# Nanobody recognition of a gammaproteobacterial tetratricopeptide repeat protein

The target is a tetratricopeptide repeat protein from Gammaproteobacteria, possibly a single domain of it.

Target sequence: MDTIIKQAIELRKEAKYQESRDLLATLLDDEKYAAKAHLHIAWSYDNQGKEQQAIEHYVLSLSGVLSSVERFDALFGLASTYRSLGLYAEALSYFEQTK

Starting nanobody, numbered sequentially along the chain: QVQLVESGGRLVQTGGSLRLSCAASGDTSSIRAMGWFRQAPGKEREFVAAILLSSGSTYYADSVAGRFTISRDNAKNTVALQMNSLKPEDTAIYYCAALVLLSSTKAKWYWGQGTQVTVSS

Here is the predicted structure of the unmutated complex.
């Protein structure tokens, strides 16, 4: 399962975004890995500038099981994405949660 | 609404080969991956192999890598598992599985009834 995440990261680096997300989707029915899969799906959408889809997956990742580093990454990503959409109150709220 | 039918499970000797086949029917438009899981007596169901339908890319559990090959068969919604160099520890019920997207954010594996593979020493 960690091999799937590593491969999905490589696919994203190669700009194969949908292929990366399709691979990550195989983990969404596994409660151990679903939150981490959502985080990486959100990164994939962010890299494409698809902010609203990215937000949806950041929120789902934060509702599941994440390490403290992964939680920081999800909060920061969510805040940054809200800021780029001009939603500054929401962005500030999530940036404050990273502290 | 996805129906999965496996075939090909039987008794084989250690070192032997076996080919499993699976066909998906019903509401197949949302299938994004197909694969195989297995369950040995007294153990949890474990991942064996998968193929992504969009790209054809394949993925394997470490315990079977290099010995098993998943492929698409002659039809779009048919997959096969070629199992070579079989070992007694490969003895299990093998389940065909399909990953179905339920929404933009949810996916679920659906399972067939299973086919028994027994590898004798």
């Amino acid at each position: 399962m960690d091999t799937i995440i590593k491969q999905a990261i490589e696919l994203r680096k190669e700009a194969k975004y949908q292929e990366s997300r399709d691979l990550l989707a195989t983990l969404l029915d596994d409660e151990k890995y679903a939150a981490k899969a959502h985080l990486h799906i959100a990164w994939s959408y962010d890299n494409q500038g698809k902010e609203q889809q990215a937000i949806e997956h950041y929120v789902l990742s934060l509702s599941g099981v994440l390490s403290s580093v992964e939680r920081f990454d999800a909060l920061f990503g969510l805040a940054s994405t809200y800021r780029s959409l001009g939603l500054y109150a929401e962005a500030l709220s999530y940036f404050e949660q990273t502290k | 609404q996805v129906q999965l039918v496996e075939s090909g499970g039987r008794l084989v000797q250690t070192g032997g080969s076996l080919r499993l086949s699976c066909a998906a029917s019903g509401d197949t438009s949302s299938i994004r991956a197909m694969g195989w899981f297995r369950q040995a007596p007294g153990k949890e169901r474990e991942f064996v192999a998968a193929i992504l339908l969009s790209s054809g890319s394949t993925y394997y559990a470490d315990s079977v890598a290099g010995r098993f090959t998943i492929s698409r068969d002659n039809a779009k919604n048919t997959v096969a598992l070629q199992m070579n160099s079989l070992k007694p520890e490969d003895t299990a019920i093998y389940y065909c599985a399909a990953l179905v997207l339920l929404s933009s954010t949810k996916a679920k594996w659906y399972w067939g009834q299973g086919t028994q593979v027994t590898v004798s020493s």

All structures here, and all judgments that binding rises, falls or holds, are computed rather than measured.

## S54D + L99Q

In the binder, CDR2 residue S54 hydrogen-bonds to target D22, and CDR3 residue L99 rests on target A25 and T26. The predicted verdict is a severely impaired binder, with no reliable placement on the target. Aspartate may be repelled by target D22, and glutamine may suit leucine's largely nonpolar site poorly. The starting design remains the reference.

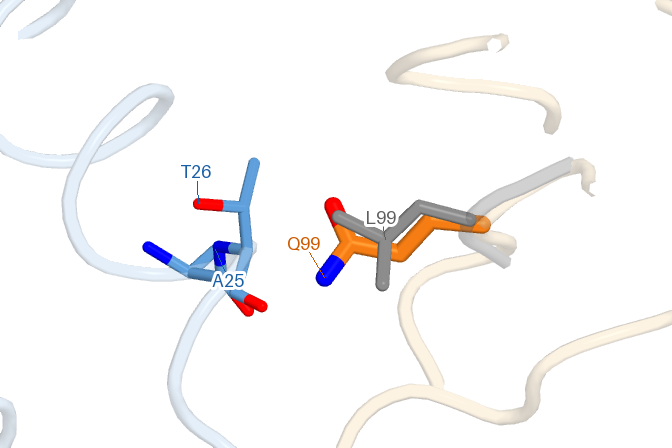
L99Q overlaid on the reference pose near target A25 and T26, with the old side chain gray, the new one orange and target residues blue. Only one of the repeated predictions is pictured each time, with dashes for its possible hydrogen bonds; the discussion ignores those that don't recur across predictions.

## L52F + S57I + Y59H

Within CDR2, L52 lies against target D22 and L23, S57 hydrogen-bonds to target E19, and Y59 covers target Q7 and L23. Against the reference, this variant likely loses heavily on binding. Its position is uncertain, but reshaping both side chains that meet target L23 plausibly spoils their fit.

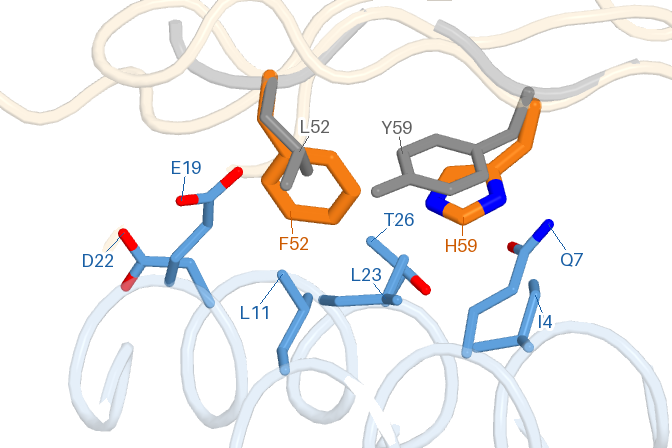
L52F and Y59H overlaid on the reference pose near target Q7, D22 and L23.

## T105V + A107I

In CDR3, T105 sits against target H57 and L60, and A107 against target L28. In this model, the pair appears to leave the binder much worse at binding, without a settled pose. Valine keeps threonine's shape but lacks its hydroxyl, while isoleucine may crowd alanine's site. Either could be responsible.

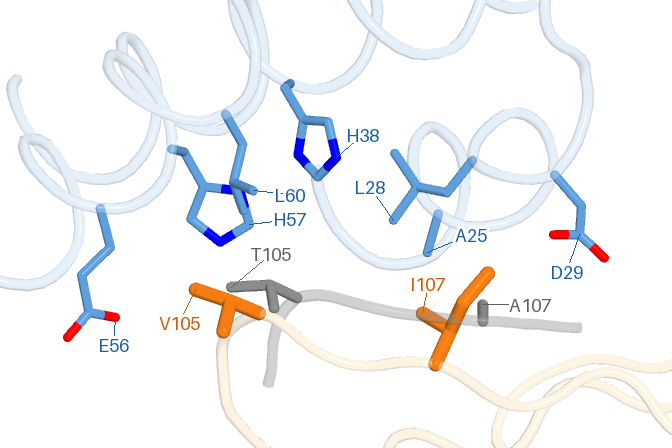
T105V and A107I near target L28, H57 and L60.

## T105R + W109F

This variant alters T105, beside target H57 and L60, and W109, which lies on target T26 and hydrogen-bonds to its backbone. The W109 backbone also bonds to target D29. Predicted binding is greatly diminished, and no convincing complex emerges. Phenylalanine lacks tryptophan's hydrogen-bond donor, and arginine may be too long for threonine's place.

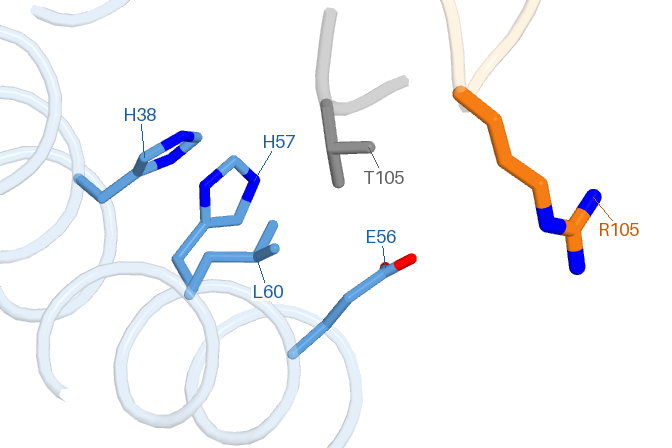
T105R overlaid on the reference pose near target H57 and L60.

## L101F + S104A + T105K

In CDR3, L101 grazes target A25, S104 brushes target E56 and H57, and T105 meets target H57 and L60. Computed affinity falls far below the reference, and the new contacts cannot be assigned. A long, charged residue again replaces T105, a plausible liability, though its partners may contribute.

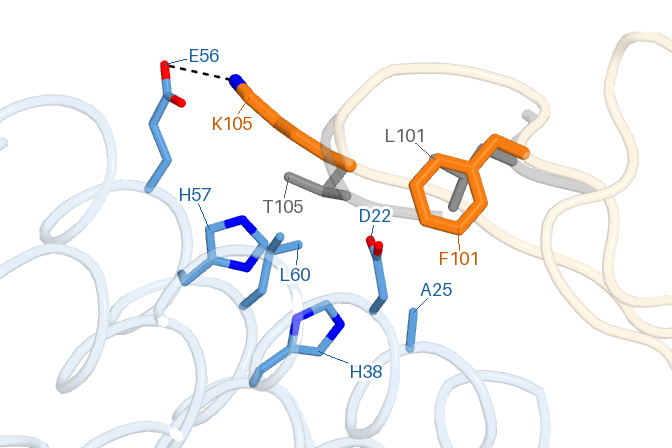
T105K and L101F near target A25, H57 and L60.

## S54R + V100R

Binder S54 hydrogen-bonds to target D22, while V100 in CDR3 has no persistent contact. The predicted verdict is an improved binder, which becomes the reference.

R54 forms a salt bridge with target D22 and lies against target Q18, whereas R100 makes no lasting contact. Charge pairing is the likeliest explanation and fits the loss seen with aspartate at 54, although R100 could act indirectly.

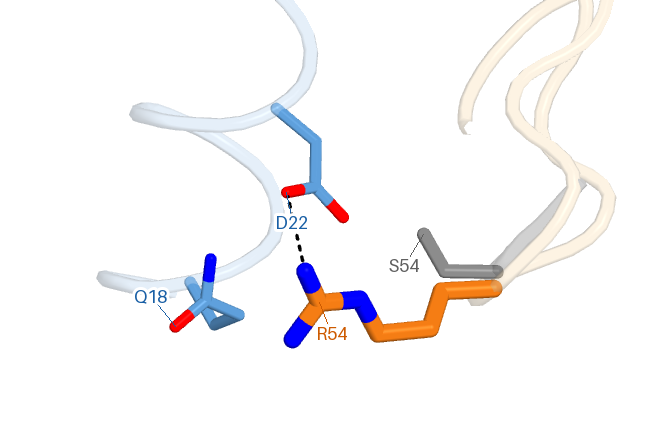
S54R with target Q18 and D22.

## S30N + R32S

Neither S30 nor R32, both in CDR1, touches the target consistently. Against the reference, this variant likely wins on binding, and both substitutions are carried forward. The new residues also lack steady contacts, so the interface does not explain the gain.

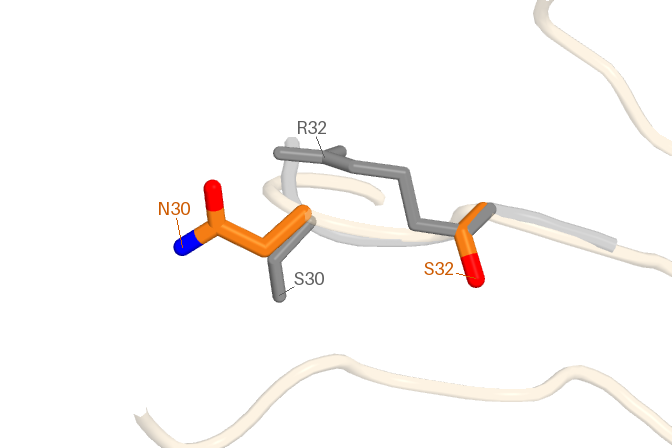
S30N and R32S, with no target residue close enough to be drawn.

## Y59S + S104V

In the current reference, Y59 covers target Q7 and L23 and also hydrogen-bonds to target E19. S104 only skims target E56 and H57. The pair appears to leave the modelled binder far worse at binding, with no dependable pose. Serine keeps a hydroxyl but lacks the ring's surface and reach, probably the larger disruption.

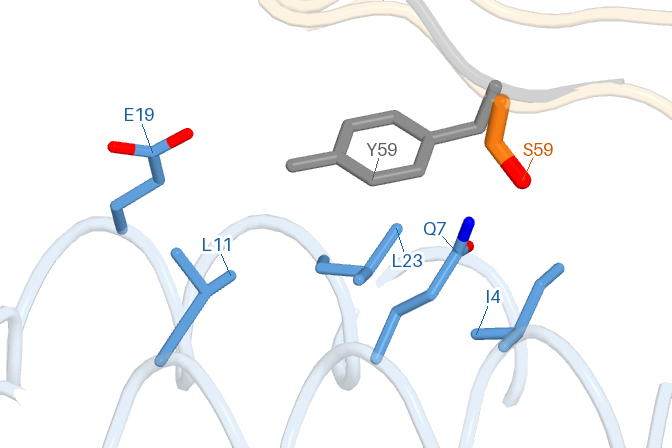
Y59S overlaid on the reference pose near target Q7, E19 and L23.

## L99R + S104Y + T105G

Binder L99 contacts target A25 and T26, S104 borders target E56 and H57, and T105 contacts target H57 and L60. Binding is expected to be sharply diminished, and the placement is unresolved. Glycine removes one packing side chain and arginine puts charge in place of another, so CDR3 may lose support at both sites.

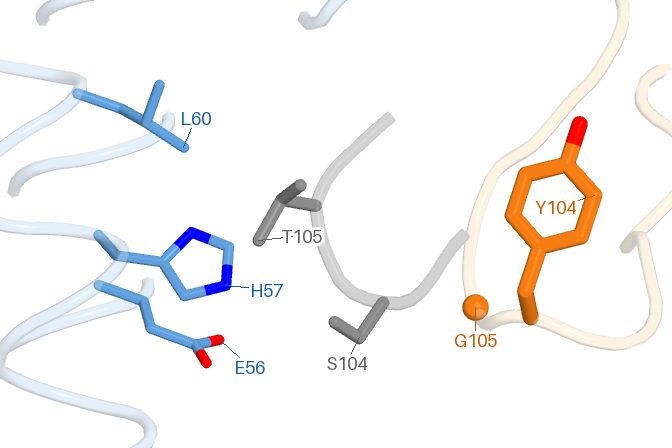
T105G and S104Y overlaid on the reference pose near target E56, H57 and L60.

## L52K + Y59R

Binder L52 and Y59 share target L23, with L52 also meeting target D22, and Y59 target Q7 and E19. Predicted affinity drops steeply relative to the reference, leaving no credible pose. Although acidic residues are nearby, positive charge apparently cannot replace nonpolar cover over target L23.

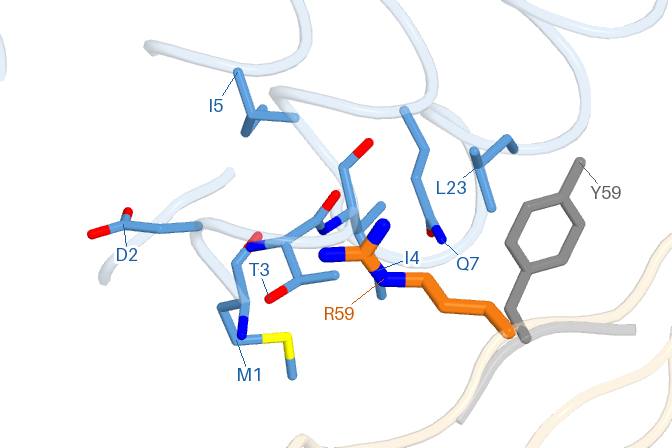
Y59R overlaid on the reference pose near target I4, Q7 and L23.

## L99N + L101E + A107R

Binder L99 rests on target A25 and T26, L101 grazes target A25, and A107 now only brushes target A25, L28 and D29. The computed verdict is a badly impaired binder of uncertain orientation. All three substitutions put polar or charged groups along a largely nonpolar stretch, where shedding water may be costly.

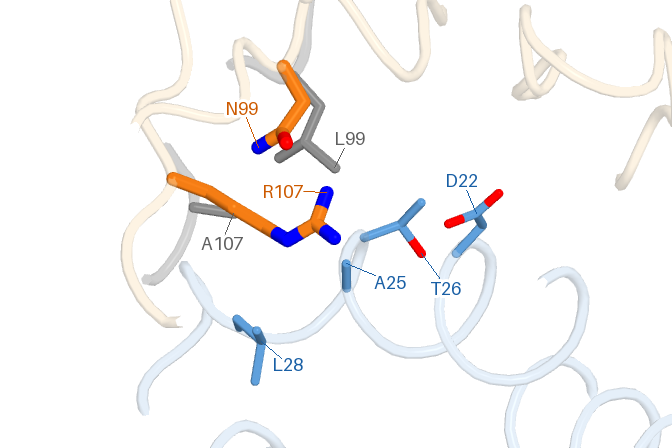
A107R and L99N overlaid on the reference pose near target A25, T26 and L28.

## S32Y + R54S

Binder S32 has no regular contact, while R54 pairs with target D22 and leans on target Q18. Against the reference, the variant likely loses by a wide margin, and no trustworthy pose is found. Giving up the salt bridge is a reasonable explanation. However, the starting design has a defined interface with serine at 54, so Y32 may also matter.

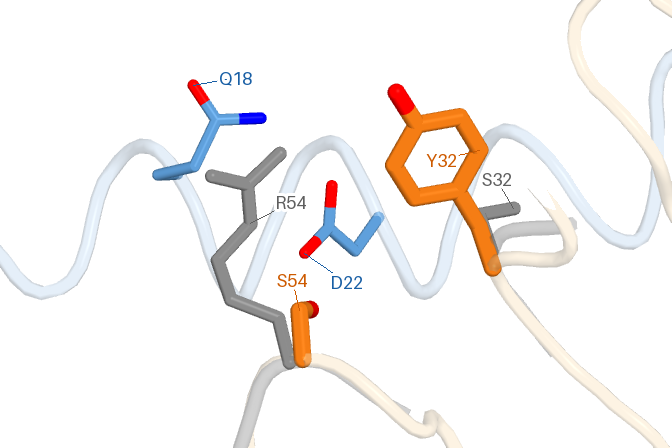
S32Y and R54S overlaid on the reference pose near target Q18 and D22.

## S57A + Y59I + L99I

Binder S57 and Y59 both hydrogen-bond to target E19. Y59 also covers target Q7 and L23, and L99 meets target A25 and T26. In this model, the variant appears much worse at binding and has no clear placement. Both hydroxyls facing target E19 disappear, and isoleucine's different branching may fit poorly at 99. Hydrophobicity alone seems insufficient.

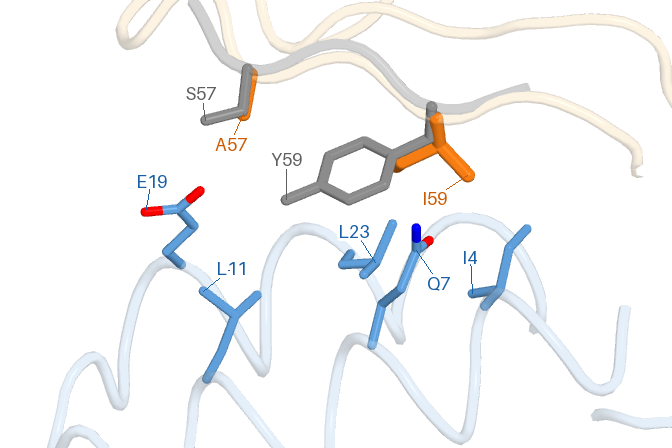
Y59I and S57A overlaid on the reference pose near target Q7, E19 and L23.

## L99D + T105I

These substitutions replace L99, on target A25 and T26, and T105, on target H57 and L60. Predicted binding is strongly diminished, with no firm pose. Burying aspartate is probably costly, and isoleucine joins a varied set of replacements at 105 that appear only in losing variants.

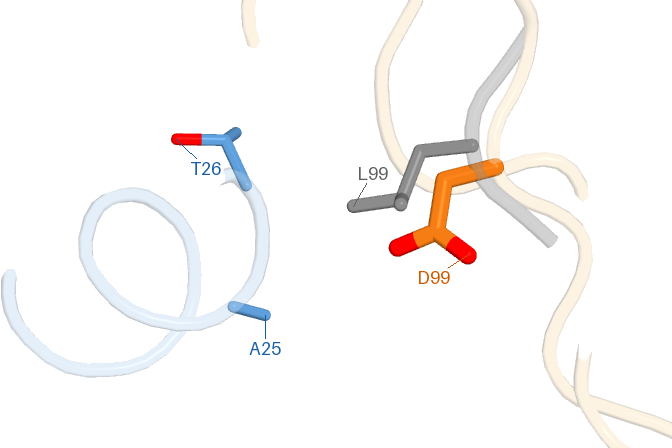
L99D overlaid on the reference pose near target A25 and T26.

## L52Y + S104D + A107G

Binder L52 lies against target D22 and L23. S104 lightly touches target E56 and H57, and A107 target A25, L28 and D29. Expected affinity is far below the reference, and the contacts are undetermined. Tyrosine, like phenylalanine, may be too bulky at 52. Aspartate could also repel target E56, and glycine could loosen CDR3.

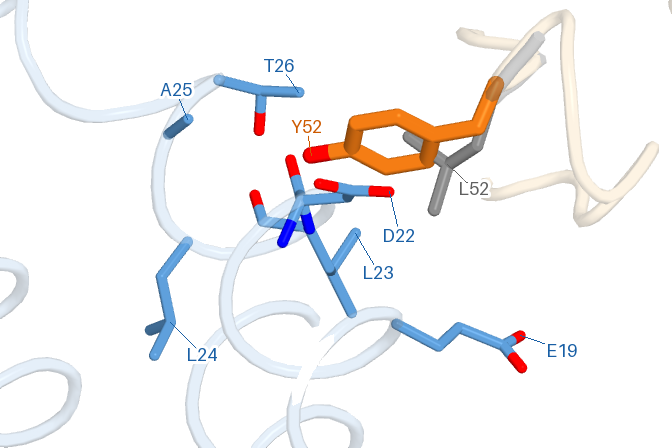
L52Y overlaid on the reference pose near target D22 and L23.

## L101Y + K108P

In CDR3, L101 skims target A25 and K108 lies against target D29. The predicted verdict is a greatly impaired binder.

Y101 packs against target A25 and S104 gains a hydrogen bond to target E56, but P108 hardly reaches target D29 and T105 loses target H57. Proline removes a positive charge and constrains the backbone, which may shift the loop at a cost the new contacts cannot repay.

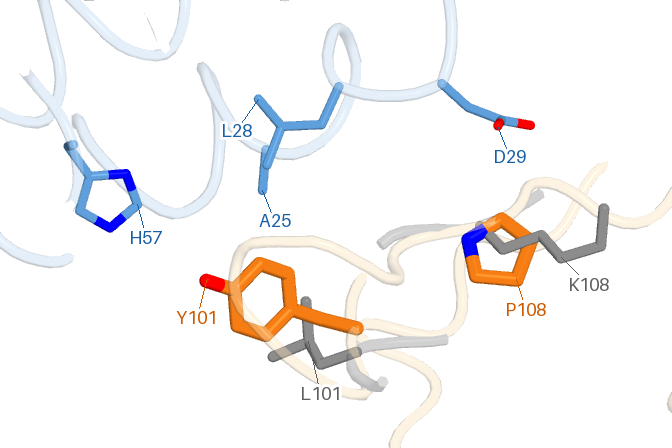
L101Y and K108P near target A25, D29 and H57.

## M34V + S57G + K108R

M34 in CDR1 makes no sustained contact, S57 hydrogen-bonds to target E19, and K108 meets target D29. Against the reference, this variant likely wins on binding, and all three substitutions are kept.

R108 forms a salt bridge with target D29, while V34 still lacks steady contact. G57 only grazes target E19, but binder S55 regains a hydrogen bond to that residue, and Y59 extends its packing to target L11. Better charge pairing and a resettled CDR2 may both contribute.

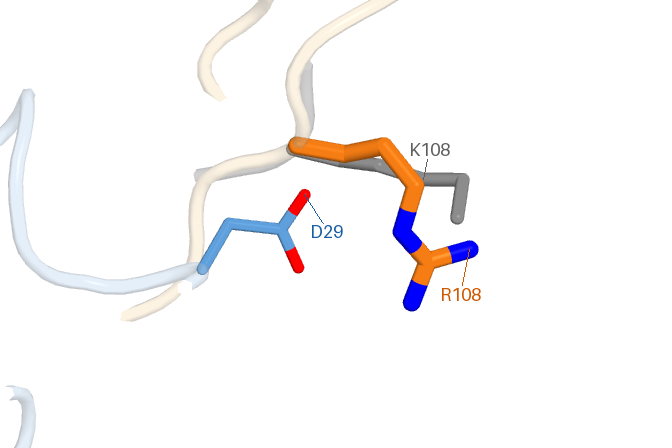
K108R with target D29.

## G57S + T105P

Binder G57 just touches target E19, and T105 rests on target H57 and L60. In this model, the pair appears to leave the binder far worse at binding, so the reference stands.

S57 recovers its hydrogen bond to target E19, but S55 loses its own, and framework D62 loses one to target T3. P105 retains target L60 but not target H57. Since earlier references carried serine at 57, proline is the stronger suspect.

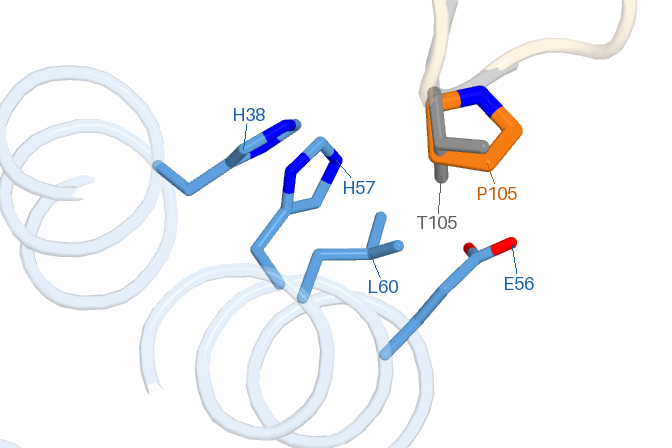
T105P near target H57 and L60.

## The final design

The best design carries S30N + R32S + M34V + S54R + S57G + V100R + K108R. It is predicted to bind far better than the start, through a confidently modelled interface.

Final sequence: QVQLVESGGRLVQTGGSLRLSCAASGDTSNISAVGWFRQAPGKEREFVAAILLRSGGTYYADSVAGRFTISRDNAKNTVALQMNSLKPEDTAIYYCAALRLLSSTKARWYWGQGTQVTVSS

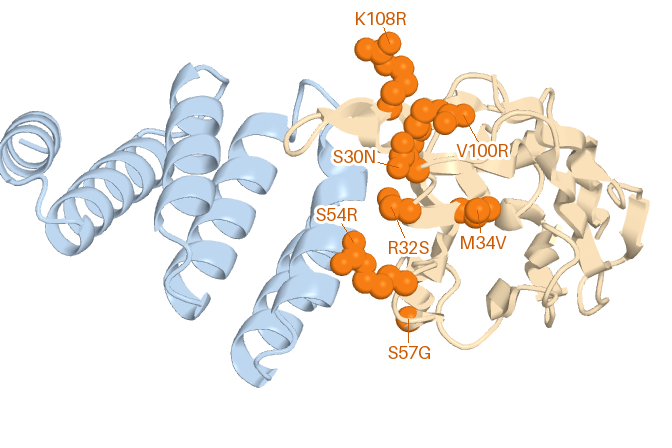
The final complex, with the target pale blue, the binder pale orange and side chains that differ from the start as orange spheres.

## What the target wants

Every variant combines substitutions, so preferences at single positions are inferences. The predictions favor arginine at binder positions 54 and 108, paired with target D22 and D29. They also favor hydroxyls at S55 and Y59 for target E19, with glycine acceptable at 57.

The favored packing residues are the original ones. L52 and Y59 cover target L23, L99 fits target A25 and T26, and compact T105 meets target H57 and L60. W109 supplies packing and hydrogen bonding at target T26. In the framework, F47 rests on target I4 and D62 bonds to target T3.

The predictions argue against an acid facing target D22, charges at 52, 59 or 99, aromatic rings at 52, and proline at 105 or 108. Even conservative replacements at 99 and 105 occur only in losing variants, so shape appears to matter as much as hydrophobicity.